The target is an HTH gntR-type domain-containing protein from Streptosporangiales.

Target sequence: MSPRSTPWGTYAQIADALRTRITDGDLAPGSPLPSEAALGQEFGVSRTTIRRALASLESEKLIRPLPGTGRVVCDPDGQEDGSTQQPQYRRIATDLRAQITDGVLAPGAALPSEAAIVQTYQVSRGTARQALSDLEGAGLIRSVHGKGRFVRGPENPSR

Starting nanobody (VHH), numbered sequentially along the chain: QWQLVESGGGLVQAGGSLRLSCTASGFDFSKAMMGWYRQTAGNEREWVALISGLGSAYYADSVKGRFTISRDNAKNTVYLQMNSLKPEDTAVYYCTAIVLDEETGEDYNYWGQGTPVTVSS

Co-folded model of the target and the binder:
């Protein structure tokens, strides 16, 4: 007699349960998930099934691998800390752009220094500089020699 | 030969309660991951809840706070207590089991025949 095979979707139940824990905040952004072995023990399923469930969540951008730690929960607004799929400077630039658009950084206000960005986002100084350069290239900020970078003031349309 | 036999479905008024039961045989229930799905006509099955062999319970957002899954390993039975029922909960409810075969390392997914639940307004 042929054994009954698992139908497709066995991993989907595990993915659904973990997705709910992430969206509820039980697994907070930046926190590590349990290991594959621990999840297999918890759910009583094969490691292959756990791996497929985690791959599904990773494809949805809900979790990401982090060397030496395993997997971590992504930030809910689509920002992926340390992700190789999106350049880190783009994520930082997007966050600072939102602050400018929302008025948190008002026209004429100073942006965080490169060092402050390194501290806040846990990135290299080169990455911080590139994020600021991205904003400058987009016309949102300007550099003032020896003073730093500032949100461009409102100007009559010249460009 | 495995079996999953659901019971407890029926007609209930909105705001009411029902308890579904699913009695299992033919596998080691104490290690099985048990769960419930539901399906309305013309739609894909929707996950409702699961409970691991260790007793950890998980719920879909749509039922969290209203439904409780539990298990009685002595009776090989999983329960779904459904409180504060809404017309949107009307569906056929399916018991599921995922069983790891330790000799082959493969997972087997079993489904019951379903029990209908109707919540009238």
């Amino acid at each position: 007699m042929s054994p009954r095979s698992t139908p497709w979707g066995t991993y989907a139940q595990i993915a659904d349960a973990l997705r709910t824990r992430i969206t509820d905040g039980d697994l907070a952004p930046g926190s590590p998930l349990p290991s594959e072995a621990a999840l297999g023990q918890e759910f009583g399923v094969s490691r292959t099934t756990i791996r497929r469930a985690l791959a599904s969540l990773e494809s949805e951008k809900l979790i990401r691998p982090l060397p030496g730690t395993g997997r971590v929960v992504c930030d809910p607004d689509g920002q992926e800390d340390g992700s190789t799929q999106q350049p880190q400077y783009r994520r930082i630039a997007t966050d600072l752009r939102a602050q400018i658009t929302d008025g948190v950084l008002a026209p004429g206000a100073a942006l965080p220094s490169e060092a402050a960005i390194v501290q806040t986002y846990q990135v290299s100084r080169g990455t911080a500089r590139q994020a600021l350069s991205d904003l400058e290239g987009a016309g949102l900020i300007r550099s003032v020699h020896g003073k730093g970078r500032f949100v461009r003031g409102p100007e009559n349309p010249s460009r | 030969q495995w079996q999953l036999v659901e019971s407890g479905g029926g007609l209930v008024q909105a705001g009411g309660s029902l308890r579904l039961s699913c009695t299992a045989s033919g596998f080691d229930f104490s290690k099985a991951m048990m769960g419930w799905y539901r399906q309305t006509a013309g739609n894909e099955r929707e996950w409702v809840a699961l409970i691991s062999g260790l007793g950890s319970a998980y719920y879909a957002d749509s039922v969290k706070g209203r439904f409780t899954i539990s298990r009685d390993n002595a009776k090989n039975t999983v329960y779904l207590q459904m409180n504060s029922l809404k017309p949107e909960d009307t569906a056929v409810y399916y018991c599921t089991a995922i069983v790891l075969d330790e000799e082959t390392g493969e997972d087997y997914n079993y489904w019951g025949q379903g029990t209908p639940v109707t919540v009238s307004s």

All structures and binding outcomes described here were predicted by computation, and none was measured.

## Step 1: Position 98

I98Q, in the binder's CDR3, scored below the starting design, which remained the reference, the best design so far. Ile98 had rested against target Thr10, whereas the glutamine variant could not be placed reliably. A longer, flexible amide may fit there less well than a compact, branched side chain.

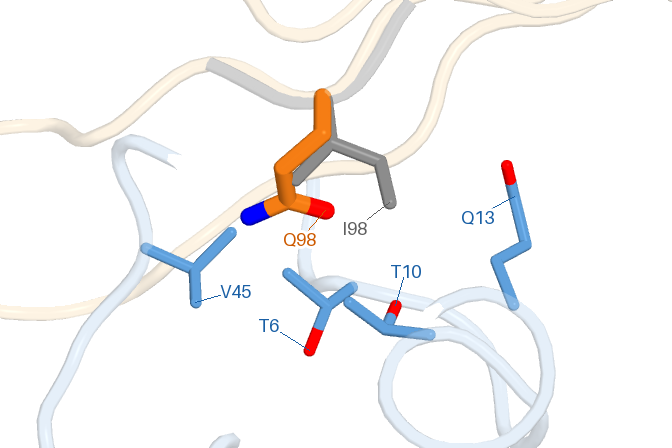
I98Q near target Thr10 and Gln13, with the old side chain gray, the new one orange and target residues blue. Each close-up shows one of several predicted models, with close polar atoms joined by dashes; the description keeps to bonds found in a majority of the models.

## Step 2: Positions 52, 107 and 108

S52N, D107Q and Y108K together were predicted to diminish binding sharply. In the reference, binder Ser52 hydrogen-bonded to the target's Glu42 backbone, Asp107 to target Ser46 and Thr49, and Tyr108 lay against target Pro3 and Arg4. No dependable binding geometry emerged, and the three effects could not be separated.

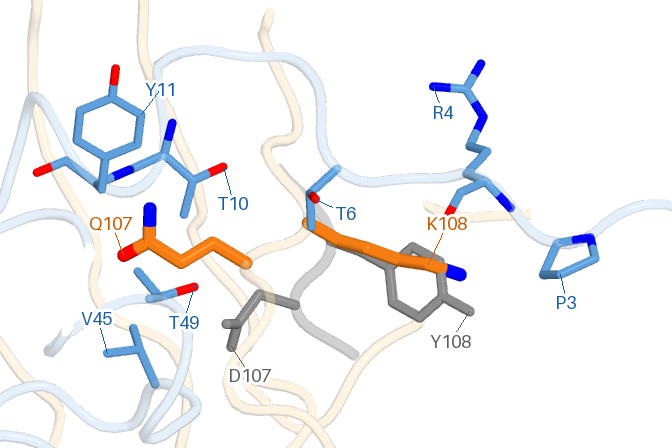
D107Q and Y108K, with target Pro3, Arg4, Val45 and Thr49.

## Step 3: Position 33

With M33R in CDR1, the modelled interface deteriorated badly. Met33 had nestled against target Gln13, Ile14 and Phe43. The variant's placement was uncertain, but this largely hydrophobic patch would probably accommodate a charged group poorly.

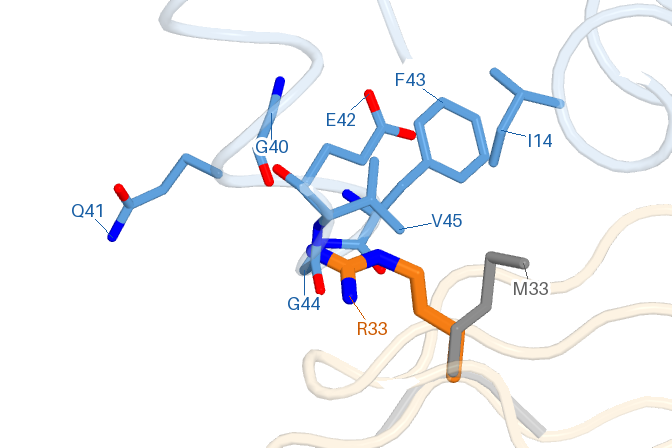
M33R beside target Ile14, Phe43 and Val45.

## Step 4: Position 100

L100E scored far below the reference. The binder's Leu100 had leaned on target Ser46, and the glutamate variant found no convincing orientation. Removing water from a carboxylate may cost too much at this spot.

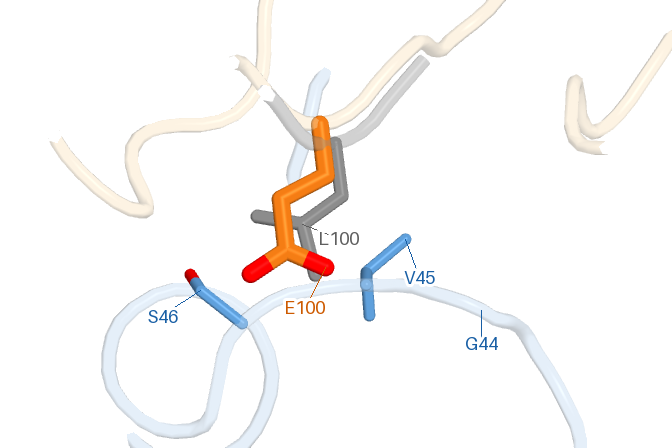
L100E with target Gly44, Val45 and Ser46.

## Step 5: Positions 53 and 109

G53R with N109E was predicted to boost binding, and this variant became the reference. Gly53 had only grazed target Glu42, whereas Arg53 hydrogen-bonded to the target's Gln41 backbone, made a main-chain bond with Glu42 and lay against Gly44. Nearby, binder Leu54 gained a main-chain bond to target Glu42, and binder Ser52 met target Phe43.

Glu109 traded the asparagine's faint contacts with target Thr6, Thr10 and Gln13 for a main-chain bond to target Arg4, while binder Trp2 reached target Met1. Better seating of CDR2 is a plausible explanation, although neither change was tested alone.

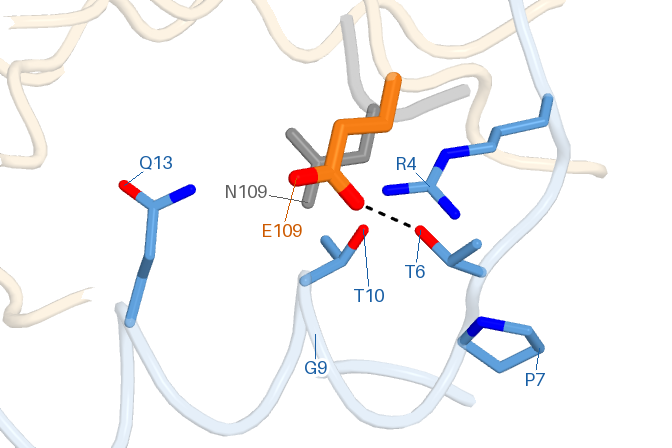
N109E among target Arg4, Thr6, Pro7 and Thr10.

## Step 6: Positions 31, 53 and 107

Combining K31Q, R53Y and D107W made the modelled interface much worse. Binder Lys31 had scarcely reached target Gly44, so replacing the hydrogen-bonding Arg53 and Asp107 with bulky aromatics seems the likelier cause. The complex was too uncertain to confirm this.

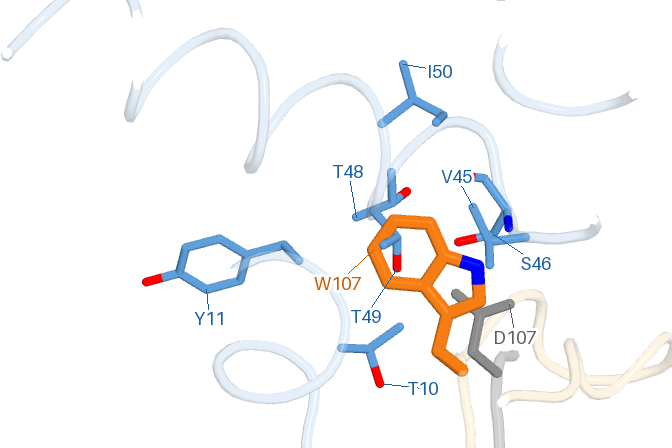
D107W near target Val45, Ser46 and Thr49.

## Step 7: Position 57

A57P scored above the reference and was carried forward. The Ala57 backbone had hydrogen-bonded to target Arg21, which Pro57 merely brushed in this model, so the contacts do not explain the gain. Proline may have stiffened CDR2 in a useful shape.

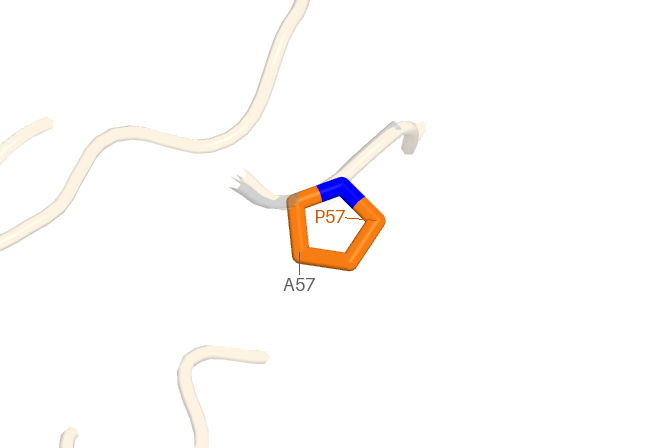
A57P in the binder, with no target residue close enough to be drawn.

## Step 8: Positions 58 and 109

Y58I plus E109Y greatly diminished predicted binding. Binder Tyr58 had covered target Ala17, Arg21 and Phe43 and hydrogen-bonded to Arg21, while binder Glu109 held the target's Arg4 backbone. Isoleucine offers neither a broad ring nor a hydroxyl, but without a trustworthy structure either change could be responsible.

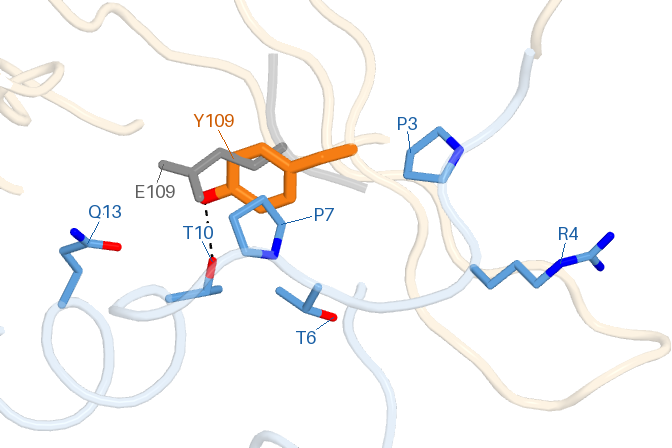
E109Y with target Pro3, Arg4 and Pro7.

## Step 9: Positions 53 and 110

The pair R53S and Y110W fell far below the reference. Trp110 kept the tyrosine's contact with target Pro3. Ser53, however, only skimmed target Gln41 through Gly44, losing the arginine's hydrogen bonds, and binder Leu54 lost its bond to target Glu42. That pattern suggests a loosened CDR2, though a cost from the tryptophan cannot be excluded.

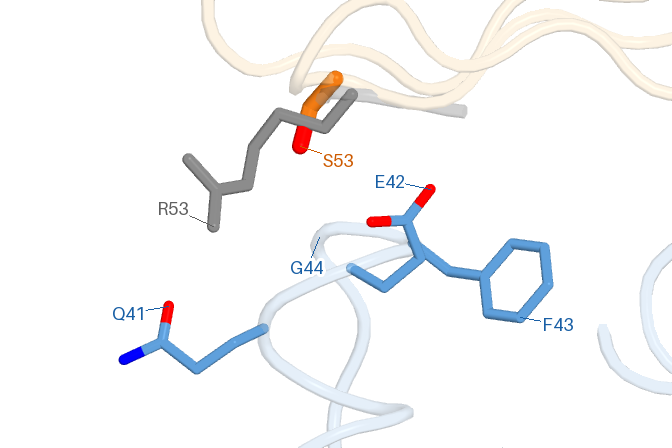
R53S alongside target Gln41 through Gly44.

## Step 10: Position 52

The modelled interface deteriorated with S52V. Valine still touched target Glu42 and Phe43 but had no hydroxyl to bond to the Glu42 backbone. Binder Arg53 and Leu54 also lost their bonds to the target backbone, suggesting that the small serine helps position its neighbours.

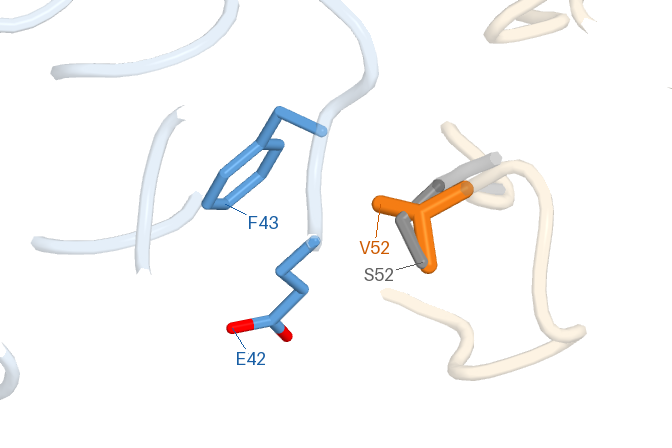
S52V next to target Glu42 and Phe43.

## Step 11: Position 100

L100A was predicted to diminish binding substantially. Leucine had spanned target Val45 and Ser46, whereas alanine reached only Val45. Binder Met33 gained contact with target Val45, and binder Asp61 no longer sat near the like-charged target Asp24, but these shifts did not compensate. Together with L100E, this suggests a need for nonpolar bulk.

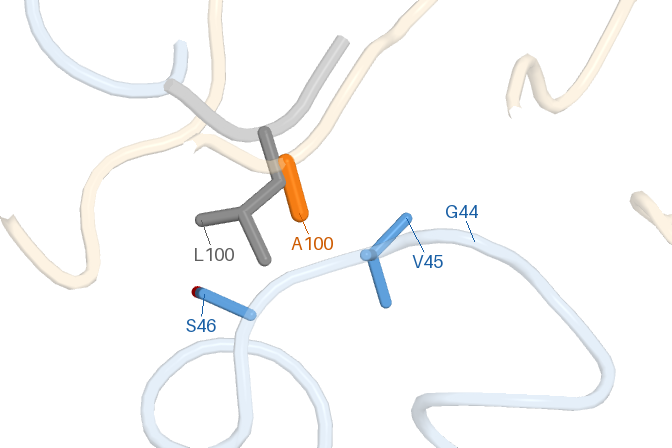
L100A facing target Gly44, Val45 and Ser46.

## Step 12: Positions 107 and 109

D107S with E109K scored well below the reference, by a large margin. Asp107 had bonded to target Ser46 and Thr49, and Glu109 to the target's Arg4 backbone. No reliable arrangement was predicted. Serine may be too short to keep the aspartate's bonds, and the charge reversal near Arg4 may have added a penalty.

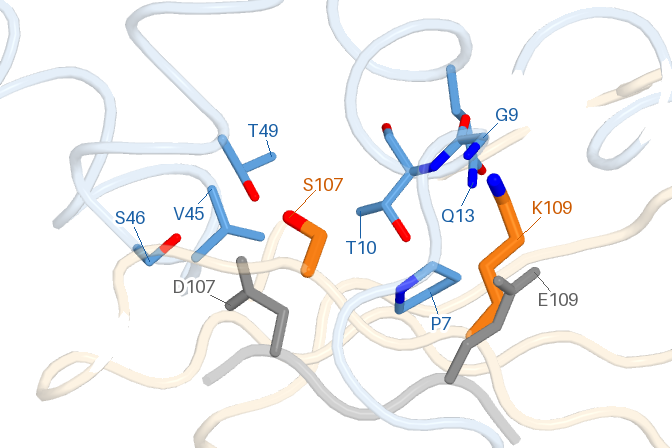
D107S and E109K, with target Pro7, Thr10, Ser46 and Thr49.

## Step 13: Positions 100 and 107

Under L100S and D107E, the modelled interface deteriorated severely. Glu107 preserved the hydrogen bonds to target Ser46 and Thr49, though it fitted less closely against Ser46. Ser100 made only glancing contact with target Gly44 through Ser46, and binder Leu54 lost its bond to target Glu42. Given L100A, the missing leucine could well account for the drop.

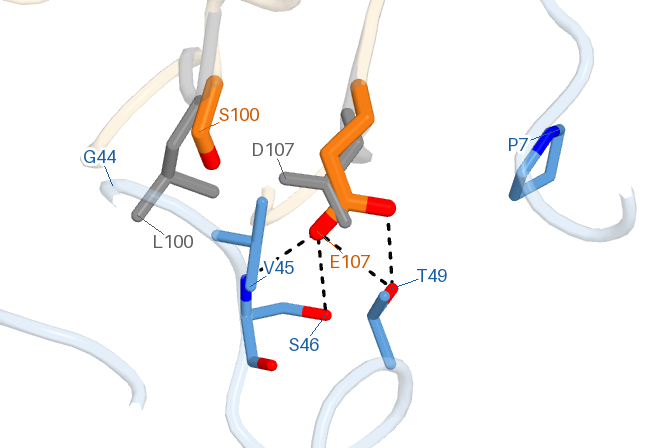
L100S and D107E near target Val45, Ser46 and Thr49.

## Step 14: Positions 98, 106 and 108

I98T, E106G and Y108L together improved the modelled interface, and all three entered the reference. Thr98 kept the contact with target Thr10 and added a hydrogen bond to it. Unlike the glutamine tried earlier, threonine offers polarity while retaining isoleucine's branching near the backbone.

Binder position 106 had no persistent target contact before or after. Tyr108 had rested on target Ser5, whereas Leu108 just grazed target Arg4 and Pro7, and binder Trp2 lost contact with target Pro3. The new hydrogen bond is an attractive explanation, but the gain belongs to the trio.

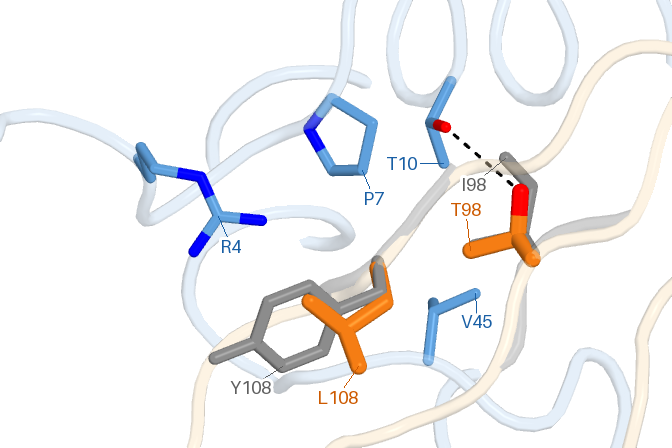
I98T and Y108L, with target Arg4, Pro7 and Thr10.

## Step 15: Positions 59 and 107

Y59A and D107F were predicted to diminish binding steeply. Binder Tyr59 had made only marginal contact with target Thr20, while a phenylalanine side chain could not supply Asp107's hydrogen bonds. That makes D107F the stronger suspect, although the variant's binding mode was unresolved.

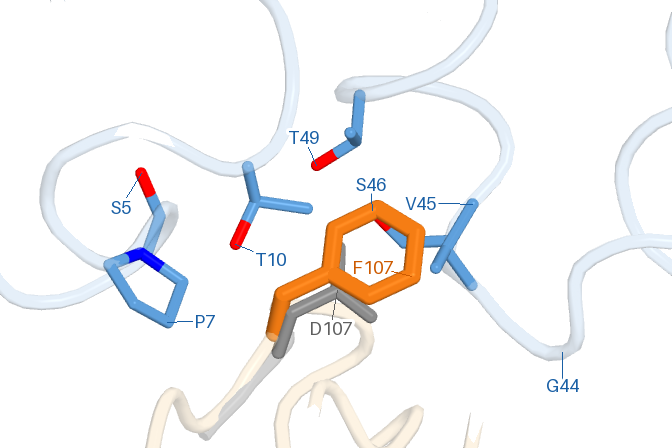
D107F beside target Val45, Ser46 and Thr49.

## Step 16: Positions 52 and 53

S52T with R53A scored far below the reference. Thr52 retained the serine's contacts, including the bond to the target's Glu42 backbone. Ala53 made a main-chain bond with target Phe43 but lost the arginine's hold on Gln41, Glu42 and Gly44. The backbone bond from binder Pro57 to target Arg21, present in this reference, also disappeared. Losing arginine probably mattered most, though it was not tested alone.

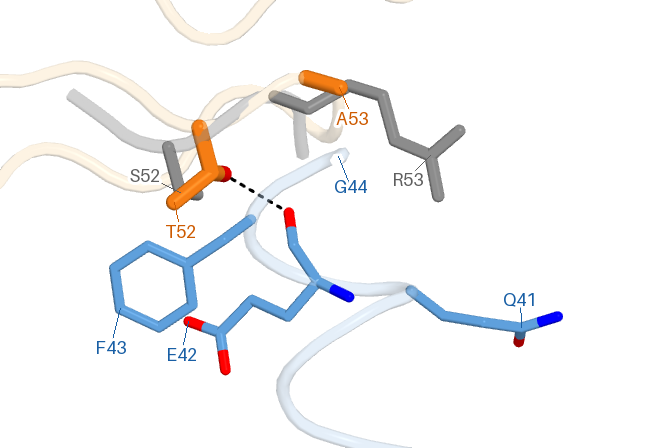
S52T and R53A along target Gln41 through Gly44.

## The resulting design

The best design overall came from step 14 and carried G53R, A57P, I98T, E106G, Y108L and N109E. It scored far above the start, and its interface was predicted with moderate confidence.

Final sequence: QWQLVESGGGLVQAGGSLRLSCTASGFDFSKAMMGWYRQTAGNEREWVALISRLGSPYYADSVKGRFTISRDNAKNTVYLQMNSLKPEDTAVYYCTATVLDEETGGDLEYWGQGTPVTVSS

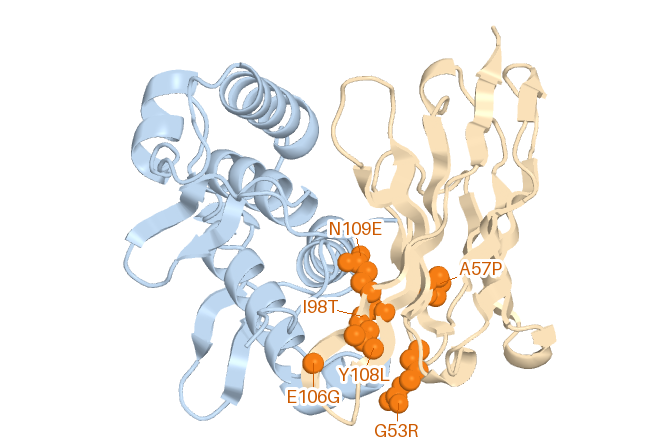
The whole final complex, with the target pale blue, the binder pale orange and side chains that differ from the start as orange spheres.

## What the predictions favor

The predictions favor a hydrophobic and aromatic binder face, built from Met33, Tyr37, Trp47, Leu50 and Tyr58, over the target's Gln13 to Arg21 helical stretch and Phe43. At its edge, binder Lys64 formed a salt bridge with target Asp24.

Along target Gln41 to Gly44, they favor backbone hydrogen bonding from CDR2, with a small hydroxyl side chain at 52 and arginine at 53. Proline is preferred to alanine at 57. In CDR3, they favor a compact, branched residue at 98 against target Thr10, leucine at 100 by target Ser46, and aspartate at 107 bonding to target Ser46 and Thr49. The evidence for binder positions 53, 58 and 107 comes only from combined changes.

The models argue against arginine at 33, valine at 52, glutamine at 98, and small or acidic residues at 100. Arg53 and Asp107 are best left in place, since every variant that replaced either scored far below its reference.